The surface this nanobody covers is mostly one helical face of the target, a group I intron-associated PD-(D/E)XK endonuclease from Bacillaceae (the sequence may be a single domain of it). The face carries methionine, valine and leucine side chains, with strand and loop residues along its edges. The structures and every effect on binding described here are computed, and none has been measured.

Target sequence: MNEAKKNSHMVGTVSELSVMLEYAKRGYTINLPTTPARYDFIAEKDGRSVKVQVKHGSTFNGERELLGFSKTPYNKRDVDVIAMFDSNDGTIYYIPTDHVEGMTSIRLRIEPYLYSVKSEKALIAEHYKKFIG

Starting nanobody: QVQLVESGGGLVRPGGSLRLSCAASGSISEDDAMGWYRQAPGKQRELVARILGKILILYADSVKGRFTISRDNAKNAVYLQMNSLKPEDTAVYYCNALNMKLIGEEYWGQGTQVTVSS

The predicted pose of the binder on its target:
């Protein structure tokens, strides 16, 4: 196993644990699938459940964006929230799946561009900082 | 720069109990994940239990209801209480710590043998 693949496993584990902890701190019960699922966990509270998929956000475009990839298109039927984790500062962005329906990548714009073309497909990261339960 | 030292392993009859301890030296935050893995001969290492922030506790399905993980942040230690032990619990048990802020910093203890046998 090369070093890059090994580091990717660590980032994924930290991302998932960080998001699960945030839901647990808010009183949600964390339910993990025992078989492969499109979500990483289900958070349950007061008889309601949220299907959460966690993504590690990789720094992109000179640290002005976060980028997350999925092998399959995001689908609201399978996942309610995509939680994107920024390992640089521990920030979690909560994206309703219908905002990225059918996409295989998510681009969050963190800072304004000074010298590059504005991307029409990028989401404004500041709009997604609020927890979604 | 973190060392993990396990203790409490041994030989026990089926149905018996053991308590594993893991003392950490160095900078381990209460917000970092600590836990236990095990590896039986010829098998892959598997997660047994993990605790993060004293509130997020995860168990392998095979040990739920029998094993309890706990953490003492003042002593920088994590514990695994193992009750109702079965022969299939026989393995080397490893303490693990995962730095939640510095990605790529994962620490392992040397392991302690647990043997459940008639």
């Amino acid at each position: 196993m090369n070093e890059a693949k090994k580091n990717s496993h660590m980032v994924g584990t930290v991302s998932e644990l960080s998001v699960m902890l945030e839901y647990a701190k808010r009183g949600y019960t964390i339910n993990l699938p025992t078989t492969p699922a499109r979500y990483d966990f289900i958070a349950e509270k007061d008889g309601r459940s949220v299907k959460v998929q966690v993504k590690h956000g990789s720094t992109f475009n000179g640290e002005r964006e976060l980028l997350g990839f999925s092998k399959t298109p995001y689908n609201k039927r399978d996942v309610d929230v995509i939680a994107m984790f920024d390992s640089n500062d521990g920030t979690i962005y909560y994206i309703p799946t219908d905002h990225v329906e059918g996409m295989t990548s998510i681009r969050l714009r963190i800072e304004p561009y000074l010298y590059s073309v504005k991307s029409e497909k990028a989401l404004i990261a500041e709009h997604y900082k609020k927890f979604i339960g | 720069q973190v060392q993990l030292v396990e203790s409490g392993g041994g030989l026990v009859r089926p149905g018996g109990s053991l308590r594993l301890s893991c003392a950490a030296s160095g900078s381990i935050s209460e917000d970092d994940a600590m836990g236990w893995y095990r590896q039986a001969p010829g098998k892959q290492r598997e997660l047994v239990a993990r605790i993060l922030g004293k509130i997020l506790i995860l168990y392998a399905d095979s040990v739920k209801g029998r094993f309890t993980i706990s953490r003492d942040n003042a002593k920088n230690a994590v514990y695994l209480q193992m009750n109702s032990l079965k022969p299939e619990d026989t393995a080397v048990y490893y303490c693990n710590a995962l730095n939640m802020k510095l990605i790529g910093e994962e620490y392992w203890g040397q392991g302690t043998q647990v043997t459940v046998s008639s």

Numbering runs sequentially along each chain and follows no antibody scheme. In the starting model, the binder's CDR2 residues Arg50, Leu52, Ile55 and Leu56 cover the target helix from Leu17 to Lys25. Its CDR3 residues Leu98, Met100, Ile103 and Glu106 cover the stretch from target Met10 to Ser18, with Ile103 also reaching target Ser87. Each mutant is built on and compared with the best design so far, which I call the template.

If you make Leu58Ile in this binder, predicted binding stays about the same. In CDR2, Leu58 only grazes target Leu17 and Leu32. Isoleucine settles against Leu32, and binder Leu98 picks up target Met10. The two isomers are similar in size and hydrophobicity, which may explain why the extra contact brings no clear benefit. The template keeps leucine.

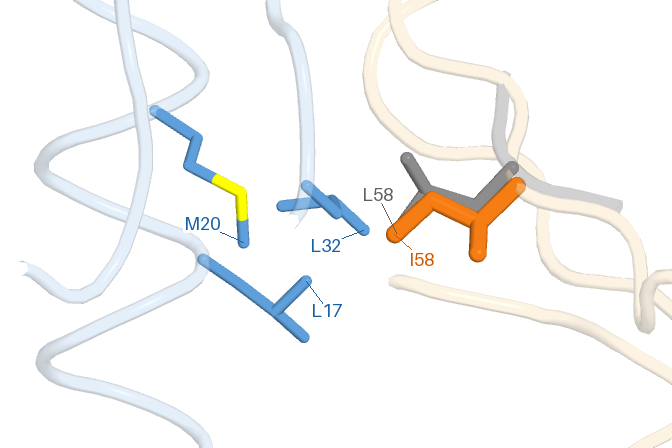
Leu58Ile, with the old side chain in gray, the new one in orange, and target Leu17, Met20 and Leu32 in blue. Dashes in these pictures mark polar contacts in a single prediction; a bond that most other predictions lack is treated as absent in the text.

Against the target, the Leu52Asp mutant is predicted to perform far worse than the template. Leu52 of CDR2 lies across target Leu17 and Leu21, and with aspartate there the nanobody has no reliable modelled position. The likely problem is that a carboxylate must shed water to sit between two leucines, which offer it no hydrogen bonds or countercharge.

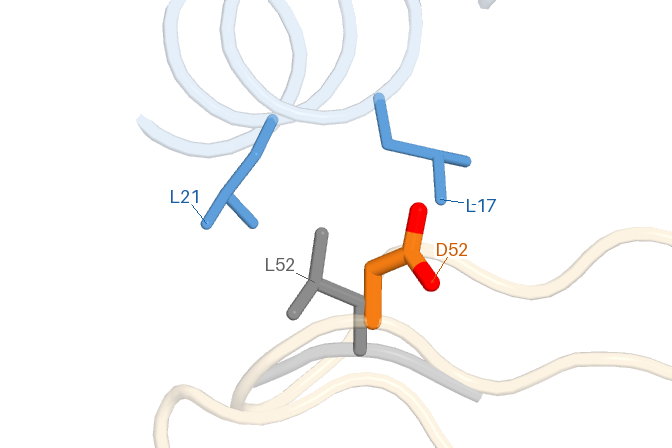
Leu52Asp laid onto the template's pose, beside target Leu17 and Leu21.

Leu98Gln comes out as strongly affinity-reducing in the prediction. Leu98 of CDR3 rests on target Thr13 and Val14, while the mutant cannot be placed with confidence. Glutamine is not very different in bulk, so I suspect that its polar amide suits this largely nonpolar spot poorly. The starting design remains the template.

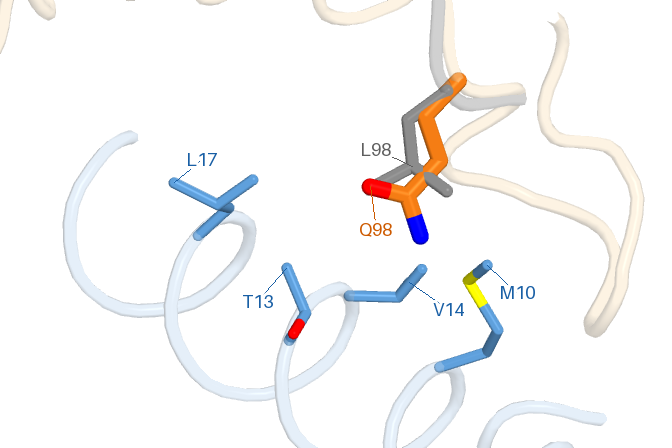
Leu98Gln superimposed on the template's pose, with target Met10, Thr13, Val14 and Leu17.

Adding Ala33Ile+Leu58Phe is expected to make binding much weaker. Binder Ala33, in CDR1, and Leu58 both brush target Leu17, and Leu58 also skims target Leu32. No convincing complex emerges once both are enlarged. Crowding around Leu17 is plausible, but the loss cannot be pinned on either mutation alone.

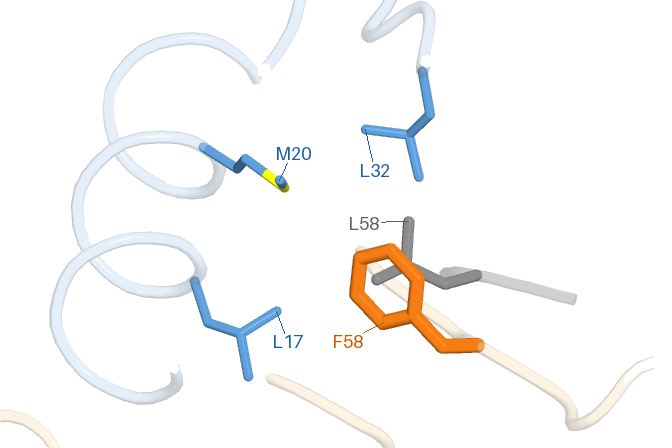
The Leu58Phe mutation near target Leu17, Met20 and Leu32.

If you make Ile55Trp+Asn99Lys, predicted binding goes up, and this mutant becomes the template. In CDR2, Trp55 covers the same target residues that isoleucine did: Leu21, Ala24 and Lys25. A broad indole ring could suit that patch, since even lysine has a hydrocarbon stem to lean on. In CDR3, Lys99 is only in marginal contact with target Val14, as the asparagine was.

The nanobody also shifts, bringing its Leu102 against target Ser87, Asn88 and Asp89 and taking its Ile103 off target Val14. Either mutation, or both together, could be behind the shift and the gain.

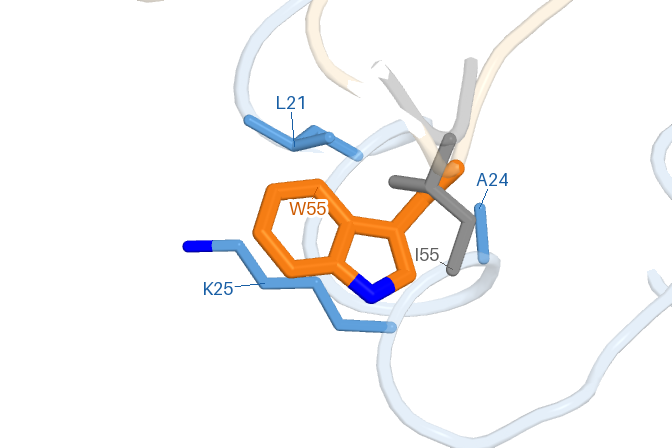
Ile55Trp with target Leu21, Ala24 and Lys25.

The Leu98Ile mutant performs better than the new template in the prediction, so it too is carried forward. Where leucine sat firmly on target Thr13 and Val14, isoleucine makes only light contact with those two and Leu17. The contacts alone don't explain the gain. Perhaps a beta-branched side chain steadies the base of CDR3 while keeping the site nonpolar, which glutamine would not do.

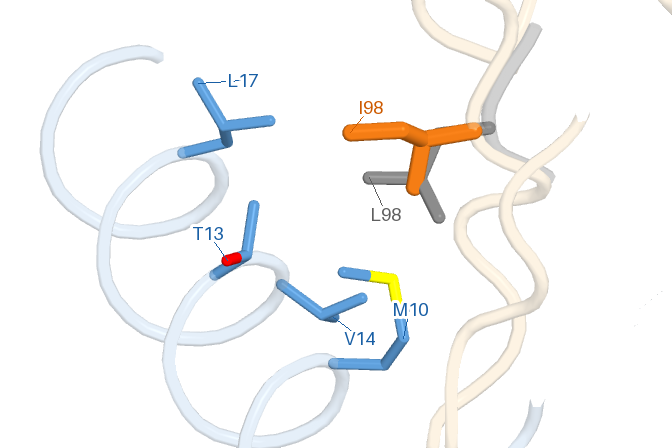
Leu98Ile facing target Met10, Thr13, Val14 and Leu17.

Leu52Val+Ile103His is computed to be roughly affinity-neutral. The shorter Val52 loses target Leu17 and only just reaches Leu21, while His103 keeps the contact that Ile103 has with target Val11. Binder Glu106 gains a hydrogen bond to target Lys5, backbone to backbone. Valine seems easier to accommodate than aspartate, although a loss at one site could be masked by a gain at the other. Neither mutation is kept.

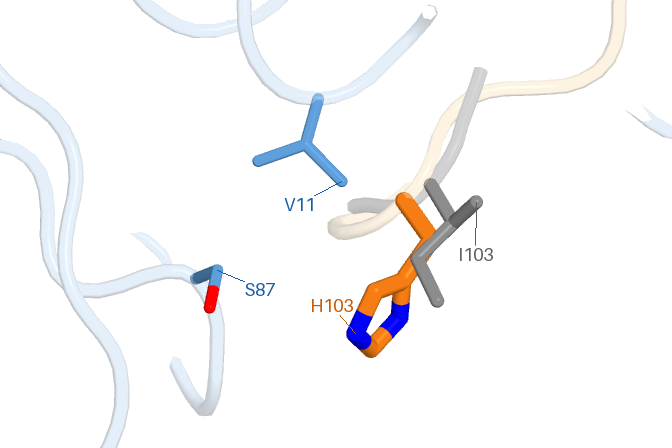
Ile103His alongside target Val11 and Ser87.

Adding Ile98Tyr should make binding far weaker, according to the prediction. Ile98's light contacts with target Thr13, Val14 and Leu17 give way to a ring pressed against Thr13. The binder moves, and its Glu106 comes off target Met10. My reading is that tyrosine is too large for this position and displaces the neighbouring interface.

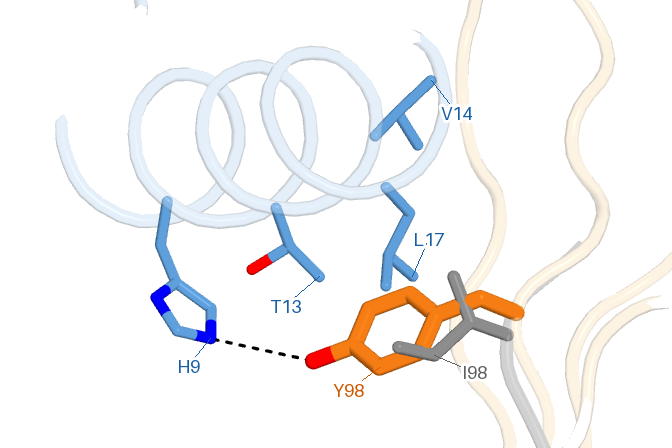
Ile98Tyr among target His9, Thr13, Val14 and Leu17.

Make Ile103Thr, and modelled binding more or less stays put, as does the template. Threonine sits against target Val11 just as isoleucine does. It keeps the beta branch but is smaller and carries a hydroxyl, which suggests that this CDR3 position does not need a large hydrophobic side chain.

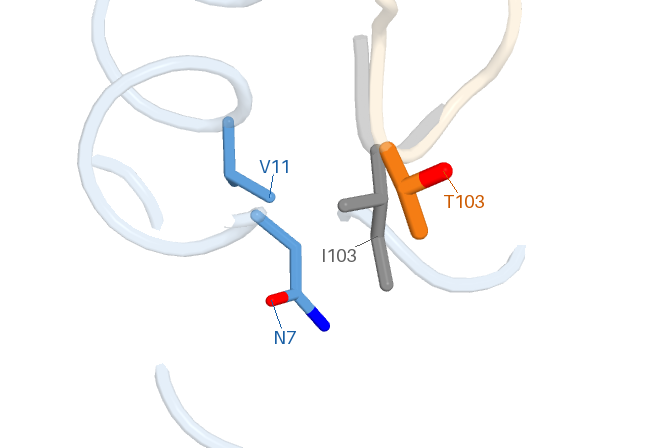
Ile103Thr next to target Asn7 and Val11.

The Arg50His mutant is predicted to fare far worse than the template. Arg50 of CDR2 lies against target Leu17, and the histidine version has no dependable binding geometry. Arginine's long, flexible side chain can provide packing as well as charge, and a short imidazole may be unable to reproduce that reach.

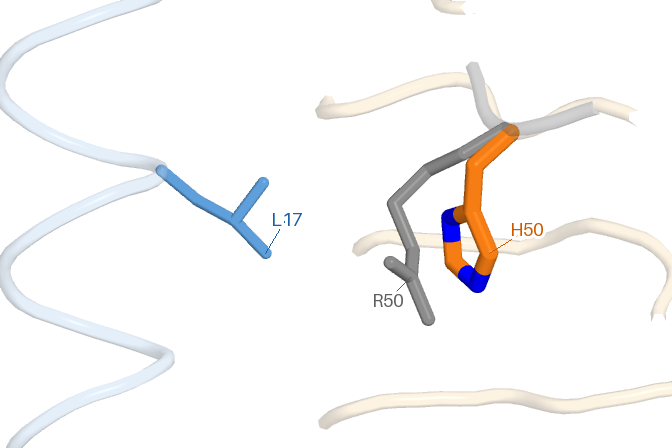
Arg50His overlaid on the template's pose, with target Leu17.

The prediction for Leu52Met+Leu56Ile is a large drop in affinity. Met52 preserves leucine's contacts with target Leu17 and Leu21. In the template, however, Leu56 of CDR2 nestles among target Met20, Leu21, Ala24 and Ile30, and Ile56 retains only Met20. The pose changes, and binder Leu58 loses its own contact with target Ile30. This points toward a poor shape match at position 56, though the methionine may contribute.

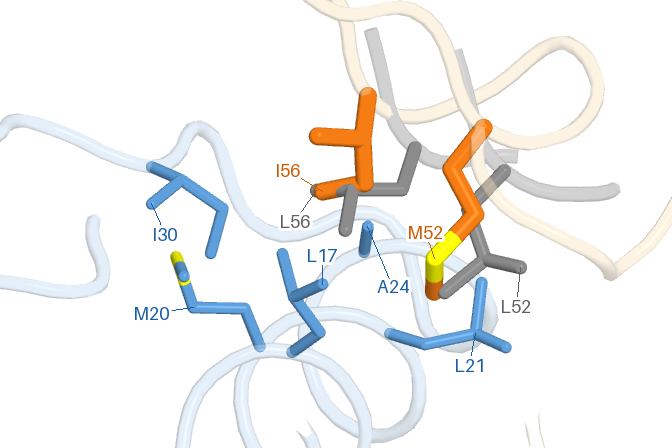
Leu52Met+Leu56Ile with target Leu17, Met20, Leu21, Ala24 and Ile30.

Adding Leu56Arg+Gly104Arg is expected to weaken binding greatly. The first mutation puts a charge where Leu56 fills that nonpolar patch between the target's helix and strand. The second puts a long, charged side chain on a CDR3 glycine that skims target Met10 and Val14. Either could be disruptive, and the modelled complex is too uncertain to tell them apart.

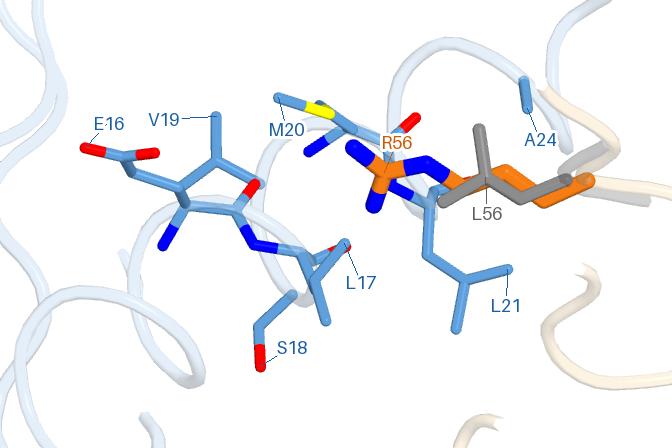
Leu56Arg laid onto the template's pose, with target residues including Leu17, Met20, Leu21 and Ala24.

If you make Leu58Phe+Gly104Tyr, predicted binding falls sharply. Phe58 trades target Ile30 for Leu17, Met20 and Leu32. Tyr104 reaches much further than glycine, meeting target Val14, Phe85 and Ser87 and hydrogen bonding to the Ser87 backbone. Binder Met100 gains target Ser18, but binder Leu102 and Ile103 lose target Asn88 and Val11, respectively. New contacts do not guarantee a better fit, and these rings may gain theirs by disturbing the existing arrangement.

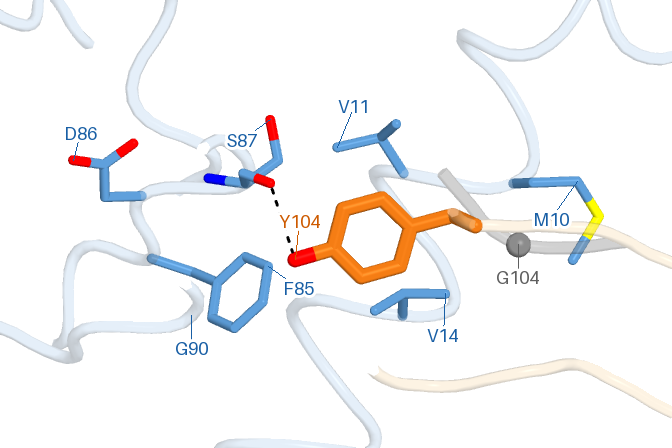
Gly104Tyr with target residues including Met10, Val14, Phe85 and Ser87.

Against the target, Leu58Phe+Ile103Leu is also computed to do far worse than the template. Leu103 keeps isoleucine's contact with target Val11, while Phe58 again leaves target Ile30 for Leu17, Met20 and Leu32. Phenylalanine is the likelier culprit, because it recurs in poorly performing pairs and position 103 accepts other residues. That remains an inference, as Leu58Phe has not been tested alone.

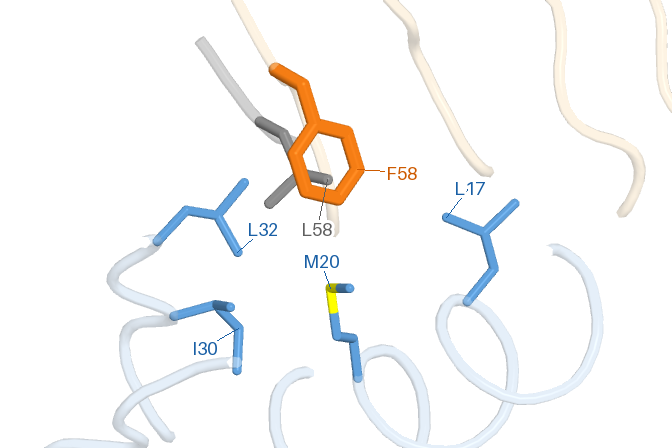
Leu58Phe beside target Leu17, Met20, Ile30 and Leu32.

Leu52Phe+Glu105Asp is predicted to be strongly affinity-reducing. In the template, Leu52 spans target Leu17 and Leu21, and Glu105 of CDR3 has only a glancing contact with target Met10. The mutant gives no trustworthy pose. A rigid ring may be too bulky at position 52, but I cannot rule out an effect from shortening the acidic side chain.

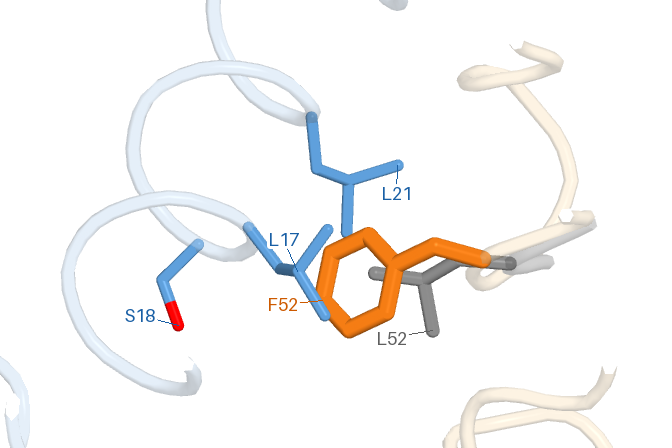
Leu52Phe superimposed on the template's pose, near target Leu17, Ser18 and Leu21.

Adding Met100Val should, by the prediction, make binding much weaker. Met100 of CDR3 lies over target Val14 and Leu17, whereas valine meets Ser18 and Leu21 in a shifted complex. Binder Asp31 forms a salt bridge with target Lys25, and binder Lys101 gains a salt bridge with target Glu22 and a backbone hydrogen bond to Ser18. Meanwhile, binder Leu58 leaves target Ile30, and binder Leu102 leaves target Asn88 and Asp89. The new polar interactions apparently cannot repay the lost packing, perhaps because water competes for them.

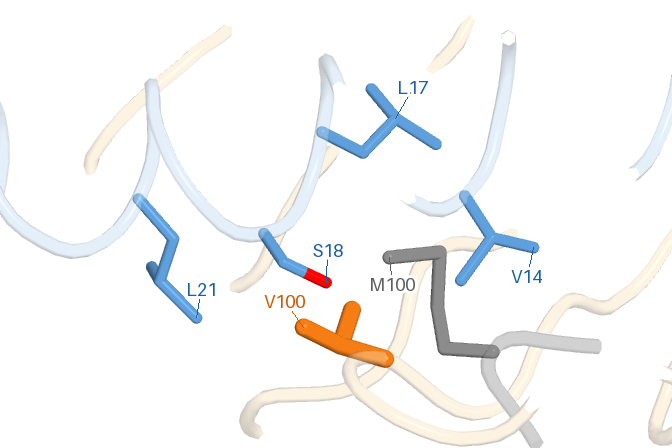
Met100Val with target Val14, Leu17, Ser18 and Leu21.

If you make Glu30Asp+Ile103Pro, predicted binding goes up, and both mutations join the template. Position 30, in CDR1, has no consistent target contact before or after. At position 103, isoleucine's packing against target Val11 gives way to a hydrogen bond between the two backbones, in which proline must be the acceptor because it has no amide hydrogen. Binder Leu102 gains target Phe85 and loses Asn88. Proline may hold CDR3 in a favorable shape, although its effect is not separated from that of Glu30Asp.

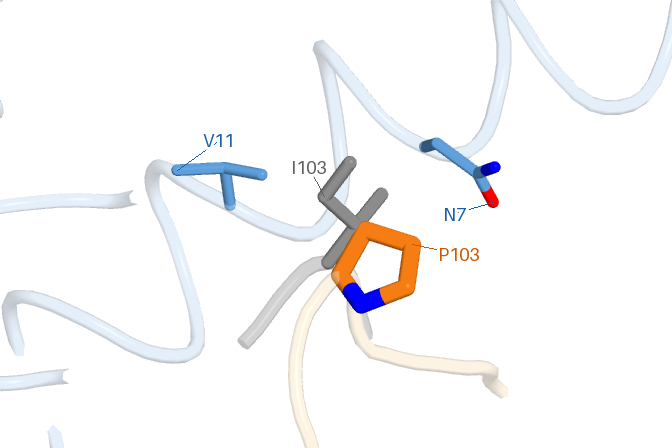
Ile103Pro beside target Asn7 and Val11.

The best design overall is therefore Glu30Asp+Ile55Trp+Leu98Ile+Asn99Lys+Ile103Pro. It is predicted to bind far better than the starting nanobody, and its interface is modelled with confidence.

Final sequence: QVQLVESGGGLVRPGGSLRLSCAASGSISDDDAMGWYRQAPGKQRELVARILGKWLILYADSVKGRFTISRDNAKNAVYLQMNSLKPEDTAVYYCNAIKMKLPGEEYWGQGTQVTVSS

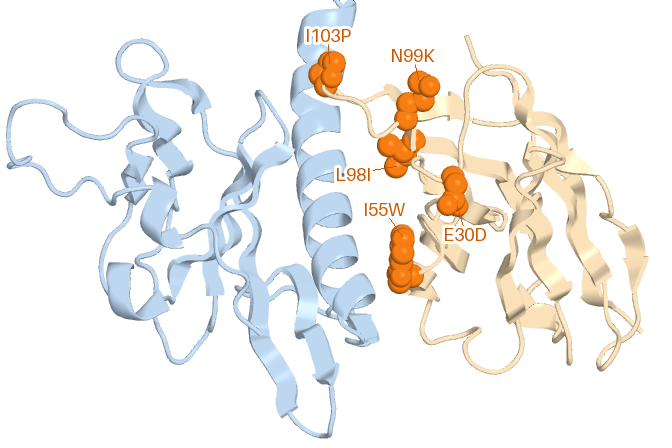
The whole final complex, with the target in pale blue, the binder in pale orange and the side chains that differ from the start as orange spheres.

For this target, the predictions favor a closely fitted, mostly nonpolar surface along the helix. In CDR2, that means keeping the long Arg50 against target Leu17, a modest aliphatic residue at position 52 over target Leu17 and Leu21, and leucine at 56 among target Met20, Leu21, Ala24 and Ile30. Position 58 suits leucine, with isoleucine comparable in the starting design. Tryptophan at 55, over target Leu21, Ala24 and Lys25, is favored in combination with binder Lys99.

In CDR3, the predictions favor isoleucine at 98, which in the final model joins binder Glu106 against target Met10, and methionine at 100 over target Val14 and Leu17. Binder Leu102 links target Val14 to Phe85, Ser87 and Asp89. Position 103 is more permissive, and does best as a proline, paired with binder Asp30, whose backbone bonds to target Val11.

The things to avoid are charge at binder position 52, a polar or aromatic residue at 98, and the shorter histidine at 50 or valine at 100. On the less direct evidence of paired mutations, also steer clear of phenylalanine at 52 or 58, replacements for Leu56, and bulky residues in place of Gly104, even when they appear to add contacts.